# Side-chain replacements in a minibinder for an archaeal DUF504 protein

A surface that mixes exposed hydrophobic groups with hydroxyls and positive charges asks a binder to cover the former without leaving the latter short of polar partners. The site considered here, on an archaeal DUF504 domain-containing protein, is such a surface. Phenylalanine and methionine project from its strands, bordered by loop serines and by a helix bearing histidine and arginine. Every structure described is a computational model, and every outcome is a prediction drawn from those models rather than a measurement.

Target sequence: MRKNPLQEIINRIIWEKGDARIKYIDRKGEERIRSMDPGEIEKAGSSFIILRDGTMIPYHRLVLVEYRGKILYRRRDWERKWTGKNTS

Starting minibinder, 79 residues: SNYYRDKLIRLVLESDDFDDPFISFYRLASDDEKNIVNDAHHKIVEAYENGLSYGEKAAILSQAYDEHPDFWKRVLSLQ

Initially, binder helix 2 lays Ile23 and Tyr26 against target Phe48 and Met56, while binder Asp17, Asp19 and Asp20 pair with target arginines. Helix 3 reaches target Ser46, Ser47, Phe48 and His60. Each variant is built on, and compared with, the best design so far, called the template. Replacements always refer to the binder.

## His41Phe

The His41Phe replacement in helix 3 is predicted to be deleterious. The histidine rests against target Phe48, seemingly a suitable neighbour for a phenyl ring, but the variant cannot be placed reliably on the target, so the cause remains unclear.

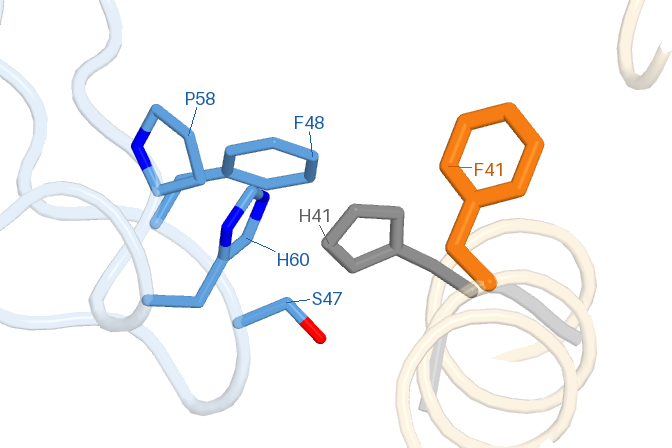
His41Phe laid onto the earlier pose near target Ser47, Phe48, Pro58 and His60, with the old side chain gray, the new one orange and target residues blue. Only one of the repeated predictions is pictured each time, with dashes for its possible hydrogen bonds; the text follows the consensus of the predictions, so the two can differ.

## Asn38Asp

Asn38Asp outperforms the template in silico by a wide margin. In helix 3, the asparagine hydrogen-bonds to target Ser46 and only leans on Ser47. Aspartate bonds to both and touches target Met1, while binder Tyr26 gains a bond to Ser46. A carboxylate, with two charged acceptor oxygens, probably suits the neighbouring hydroxyls better than an amide. This variant becomes the template.

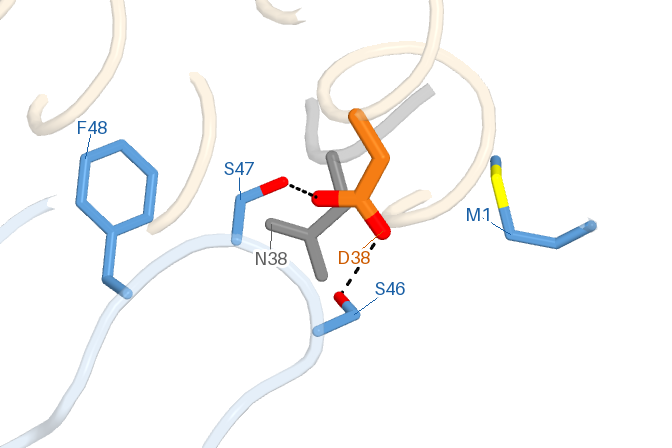
Asn38Asp with target Met1, Ser46, Ser47 and Phe48.

## Ile23Tyr

Ile23Tyr is predicted to be strongly deleterious. Tyrosine retains the isoleucine's contacts with target Phe48 and Met56 and adds Pro58, so lost contact is not the explanation. The larger ring may fit poorly between helix 2 and the target strands.

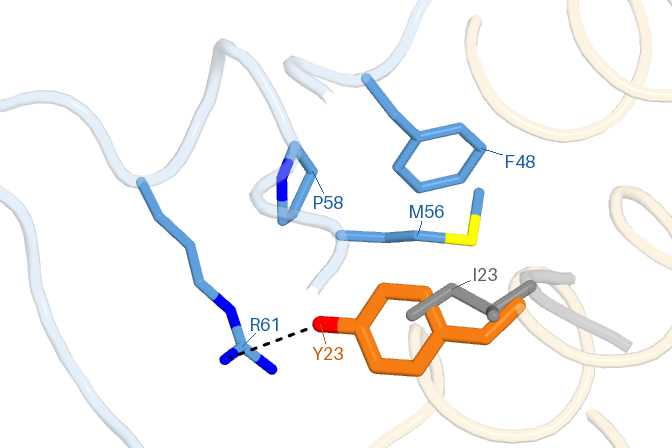
Ile23Tyr with target Phe48, Met56, Pro58 and Arg61.

## Ile23Phe/Arg27Ser/Asp38Asn

Combining Ile23Phe, Arg27Ser and Asp38Asn gives a variant that underperforms severely in silico. No dependable binding geometry emerges. It places another ring at position 23, removes the arginine that bonds to the backbone of target Gly54, and surrenders the carboxylate beside the target serines. Any of these could contribute.

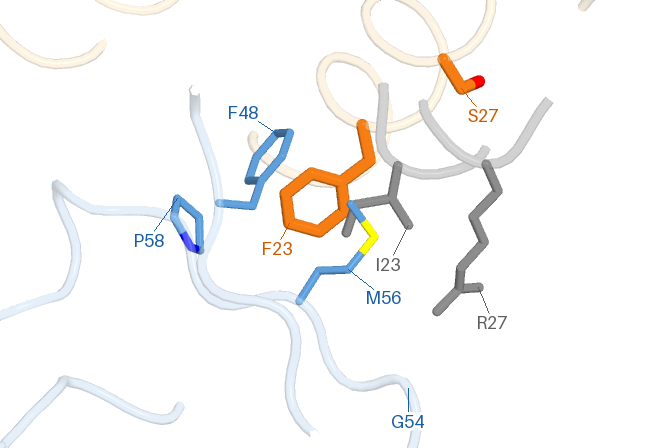
Ile23Phe and Arg27Ser with target Phe48, Gly54, Met56 and Pro58.

## Phe18Leu

A deleterious effect is predicted for Phe18Leu in helix 2. The phenylalanine only grazes target His60, whereas leucine meets target Trp82. The contacts do not explain the loss, though the ring may help support the binder's own fold.

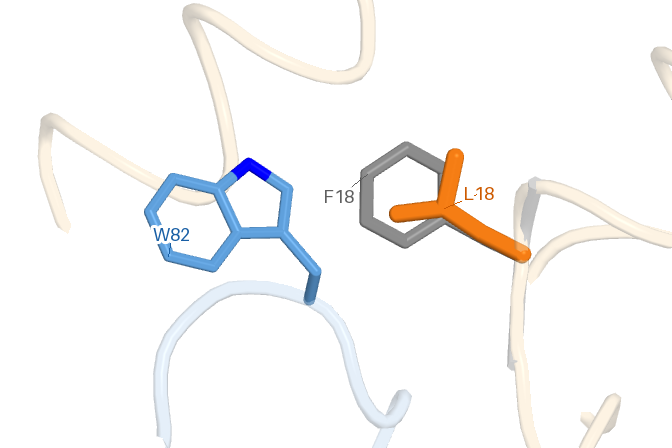
Phe18Leu with target Trp82, the old binder laid onto the new pose.

## His41Phe alongside Asp38

With Asp38 present, His41Phe is predicted to be beneficial. Where histidine touches only target Phe48, phenylalanine lies among Ser47, Phe48 and His60. The binder repositions, bringing its Val12 and Ile44 against target His60 and its Val45 against target Leu6, while its Asp17 and Asp19 lose contacts around target Pro58, His60 and Arg61.

Only residue 38 distinguishes this variant from the earlier His41Phe, suggesting that the aspartate anchors helix 3 well enough for the ring to settle. Phe41 is carried forward.

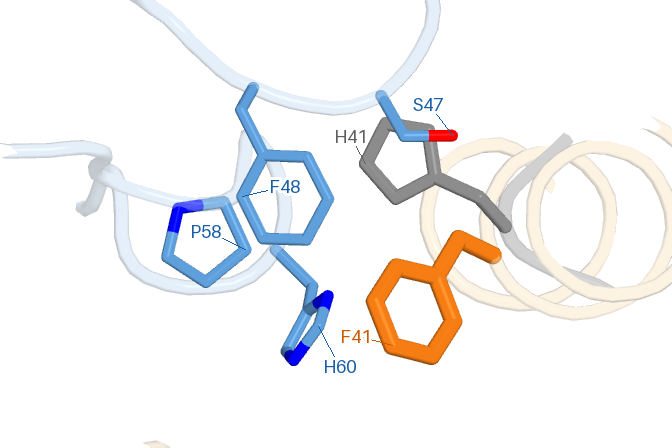
His41Phe with target Ser47, Phe48, Pro58 and His60, the old binder laid onto the new pose.

## His42Glu

His42Glu is predicted to be neutral. The helix 3 histidine touches target Met1 and Asn4, while glutamate finds no lasting partner. The binder moves, giving up the new contacts of its Val12, Ile44 and Val45 but recovering polar bonds through Asp17 and Asp19, perhaps an even trade. The template stands.

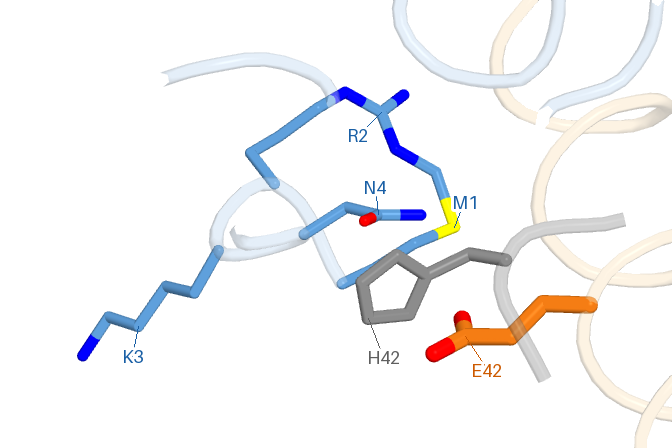
His42Glu with target Met1, Arg2, Lys3 and Asn4.

## Phe18Val

Phe18Val underperforms in silico. A marginal contact with target Lys28 gives way to one with target Trp82, and binder Val12, Ile44 and Val45 lose contacts as the pose changes. Both aliphatic replacements thus fall short, consistent with a structural role for the ring.

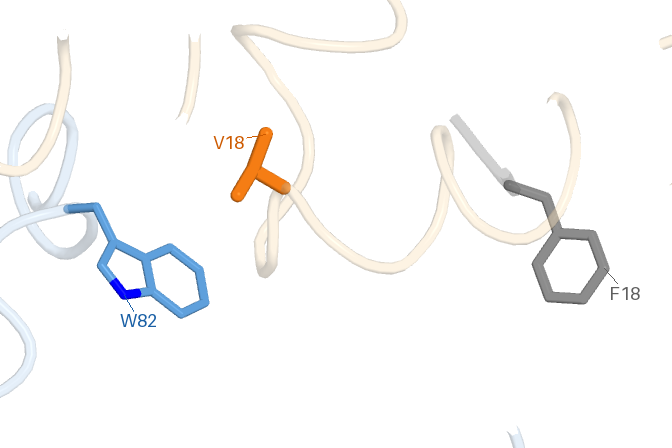
Phe18Val with target Trp82, the old binder laid onto the new pose.

## Asp16Glu/Val37Thr/Ile44Val

Together, Asp16Glu, Val37Thr and Ile44Val are predicted to be neutral. The original residues touch target Gly29, Ser47 (faintly) and His60, respectively, and none of their successors holds a contact. Renewed bonds from binder Asp17 to target Arg61 and binder Asp19 to target His60 may compensate in the altered pose.

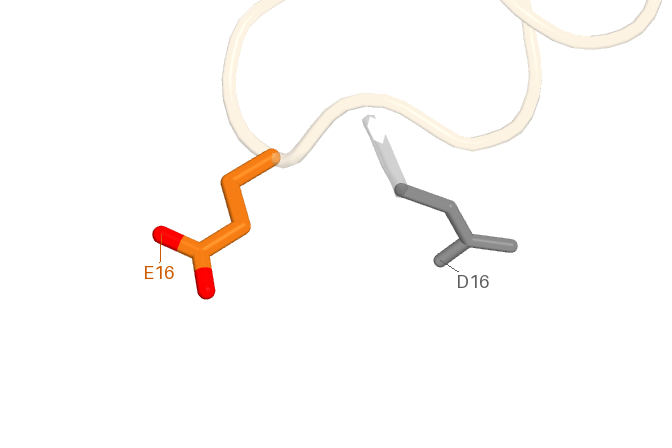
Asp16Glu, the old binder laid onto the new pose, with no target residue near enough to draw.

## Ile44Leu

The prediction for Ile44Leu is neutral. Leucine loses the isoleucine's contact with target His60, but the binder resettles so that its Phe18 and Asp19 engage that histidine instead. This template appears to have alternative poses of similar merit, and it is retained.

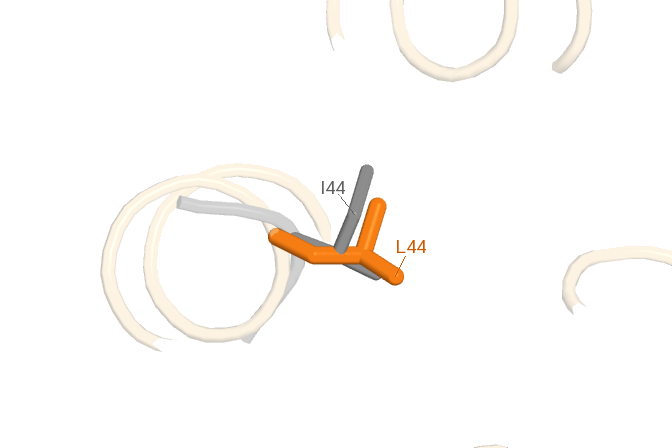
Ile44Leu, the old binder laid onto the new pose, with no target residue within drawing range.

## Glu46Asp

Glu46Asp leaves performance in silico essentially unchanged. Neither acid engages the target consistently from this helix 3 position, so shortening the side chain while preserving its charge plausibly matters little.

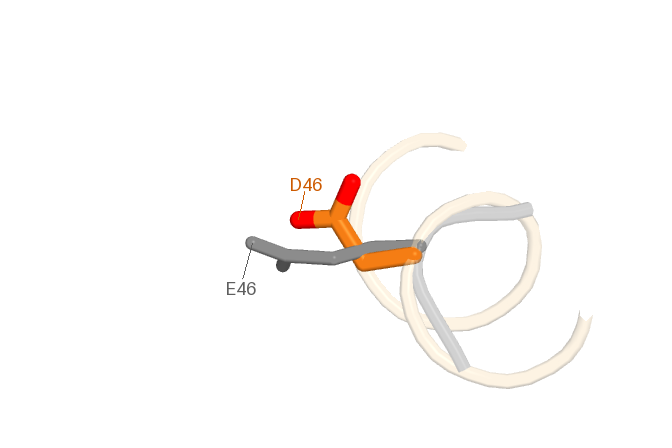
Glu46Asp, the old binder laid onto the new pose, with no target residue close by.

## Asp19Glu

Lengthening a helix 2 acid through Asp19Glu is predicted to be deleterious. Aspartate has no stable partner in this template, whereas glutamate reaches target Pro58 and His60 and forms a salt bridge with Arg61. The accompanying movement, however, costs binder Val12, Ile44 and Val45 their contacts with target His60 and Leu6. An exposed ion pair may not repay that loss.

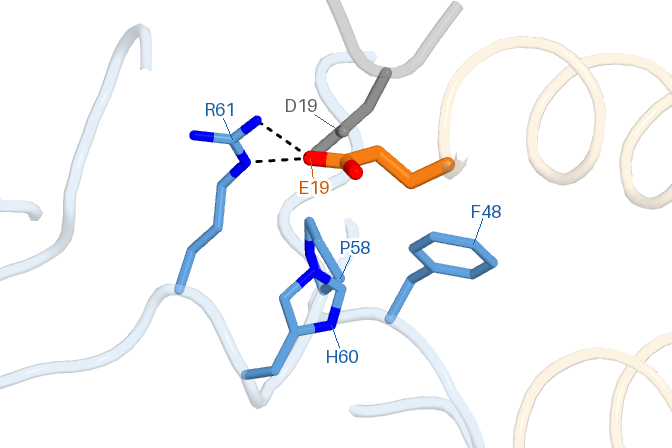
Asp19Glu with target Phe48, Pro58, His60 and Arg61.

## Asp16Glu/Arg27Leu/Glu46Trp

The Asp16Glu/Arg27Leu/Glu46Trp variant underperforms the template in silico. Leucine preserves contact with target Met56 but cannot donate the arginine's hydrogen bond to the Gly54 backbone. Glu16 loses touch with target Gly29, Trp46 finds no partner, and the pose changes. The missing bond is a plausible cause, although it is not isolated.

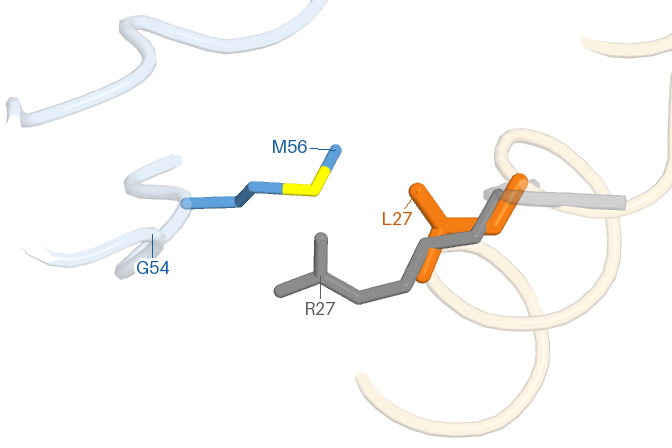
Arg27Leu with target Gly54 and Met56.

## Glu14Asp/Asp19Trp/His68Asn

The combination of Glu14Asp, Asp19Trp and His68Asn is predicted to be beneficial. None of the original residues holds a target contact. Trp19 now covers target Phe48 and Pro58, Asp14 in helix 1 brushes target Lys28, and loop residue Asn68 stays uninvolved. Binder Val12 adds a backbone hydrogen bond to target His60, and binder Tyr26 meets target Met56.

Burial of hydrophobic surface by the indole is the most evident explanation, but the credit belongs to the set. All three replacements enter the template.

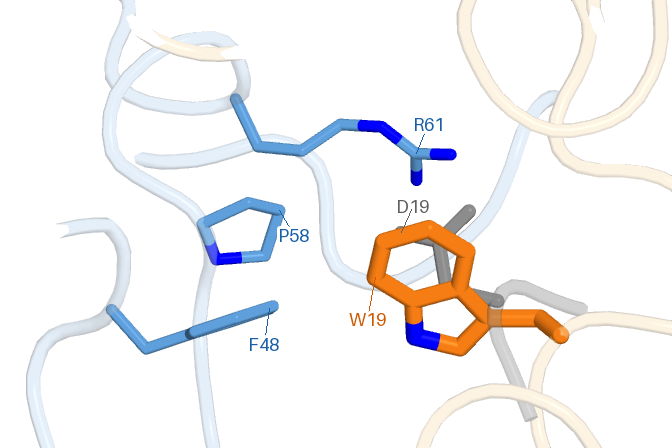
Asp19Trp with target Phe48, Pro58 and Arg61.

## Ile44Leu alongside Trp19

On this template, Ile44Leu is predicted to be strongly deleterious. Both isomers touch target His60, and binder Phe22 even gains target Phe48, so the contacts offer no explanation. Given the earlier neutral result, the present interface may be less able to adjust to a differently branched side chain.

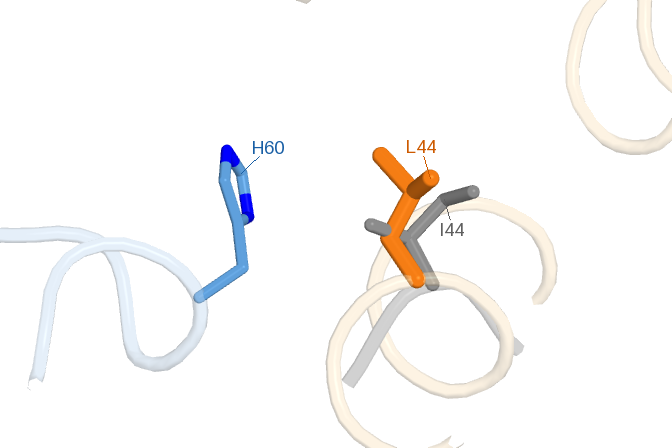
Ile44Leu with target His60.

## Arg27Tyr

Arg27Tyr underperforms markedly in silico. The arginine lies along target Met56 and donates a hydrogen bond to the Gly54 backbone, while the variant yields no trustworthy pose. A rigid phenol probably cannot reproduce this pairing of a flexible stem with a polar tip.

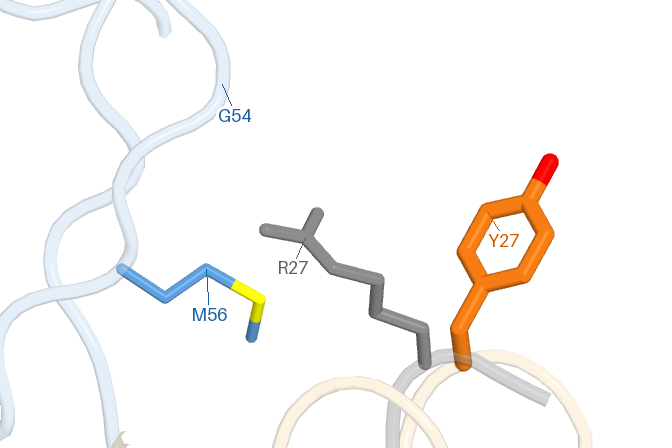
Arg27Tyr laid onto the earlier pose, with target Gly54 and Met56.

## Asp16Pro/Trp19Asp/His42Glu

Introducing Asp16Pro, Trp19Asp and His42Glu together is predicted to be deleterious. Proline gains contact with target Arg61, but Asp19 abandons target Phe48 and Pro58. Glu42 merely skims target Arg2, Lys3 and Asn4, replacing a histidine that here hydrogen-bonds to target Ser46. The result fits a useful role for Trp19 without establishing it.

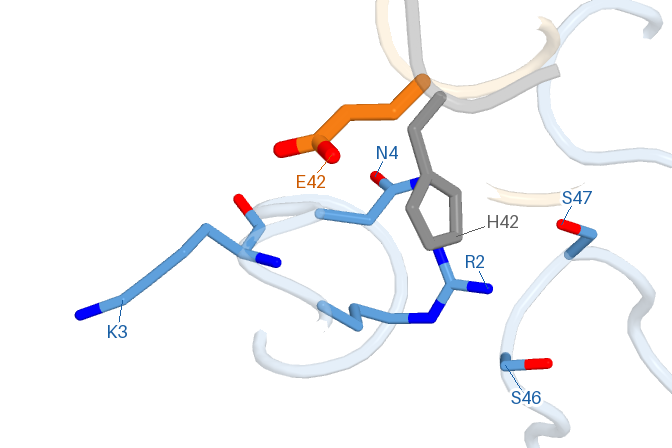
His42Glu with target Arg2, Lys3, Asn4, Ser46 and Ser47.

## His42Phe

A neutral outcome is predicted for His42Phe. Hydrogen bonds to target Ser46 are exchanged for contact with target Lys3 and Asn4, and binder Tyr48 loses target Asp77. The histidine's bonds therefore seem replaceable, although the template keeps His42.

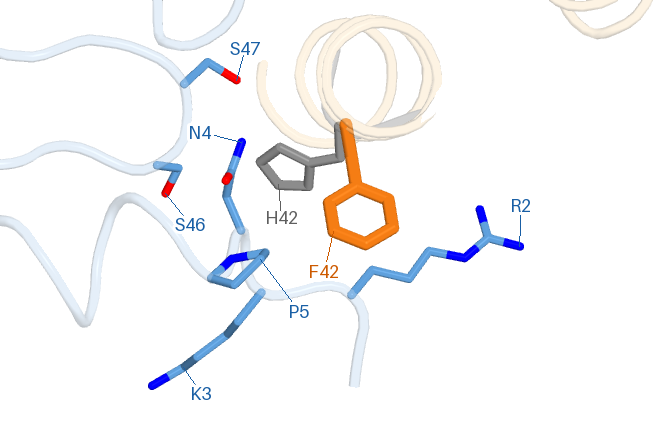
His42Phe with target Arg2, Lys3, Asn4, Pro5, Ser46 and Ser47.

## Phe41His

The reversion Phe41His underperforms the template in silico by a large margin. Phenylalanine sits among target Ser47, Phe48, Pro58 and His60. Histidine hydrogen-bonds to Ser47 and His60 but leaves Phe48, and the displaced binder loses the contacts of its Val12 with target His60 and its Tyr26 with target Met56. The new bonds apparently cannot replace nonpolar burial here.

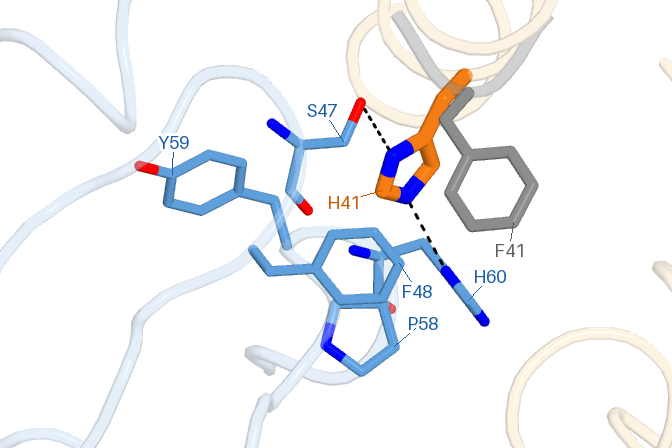
Phe41His with target Ser47, Phe48, Pro58, Tyr59 and His60.

## The resulting design

The best design carries Glu14Asp/Asp19Trp/Asn38Asp/His41Phe/His68Asn. It far outperforms the starting minibinder in silico, and its interface is modelled with confidence.

Final sequence: SNYYRDKLIRLVLDSDDFWDPFISFYRLASDDEKNIVDDAFHKIVEAYENGLSYGEKAAILSQAYDENPDFWKRVLSLQ

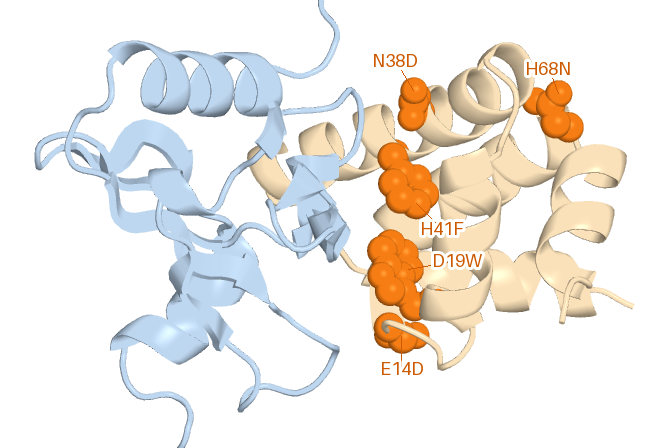
The final complex, with the target pale blue, the binder pale orange and side chains that differ from the start as orange spheres.

## What the predictions favor

The predictions favor hydrophobic cover for target Phe48, Met56 and Pro58, secured by polar bonds at the edges. The best-supported features are an aspartate at binder position 38, facing target Ser46 and Ser47, and, once that is present, a phenylalanine at 41. Helix 2 is best served by a compact isoleucine at 23, an arginine at 27 that reaches the target Gly54 backbone, and probably a tryptophan at 19. Binder Tyr26 extends the cover, while binder Val12, Ile44 and Val45 surround target His60.

The models argue against aromatic rings at binder positions 23 and 27, smaller aliphatic residues at 18, glutamate at 19 and, in the final interface, histidine at 41 or leucine at 44. Position 42 tolerates some variation, and either acid serves at 46. Added salt bridges or hydrogen bonds are not favored when they come at the expense of the hydrophobic contacts.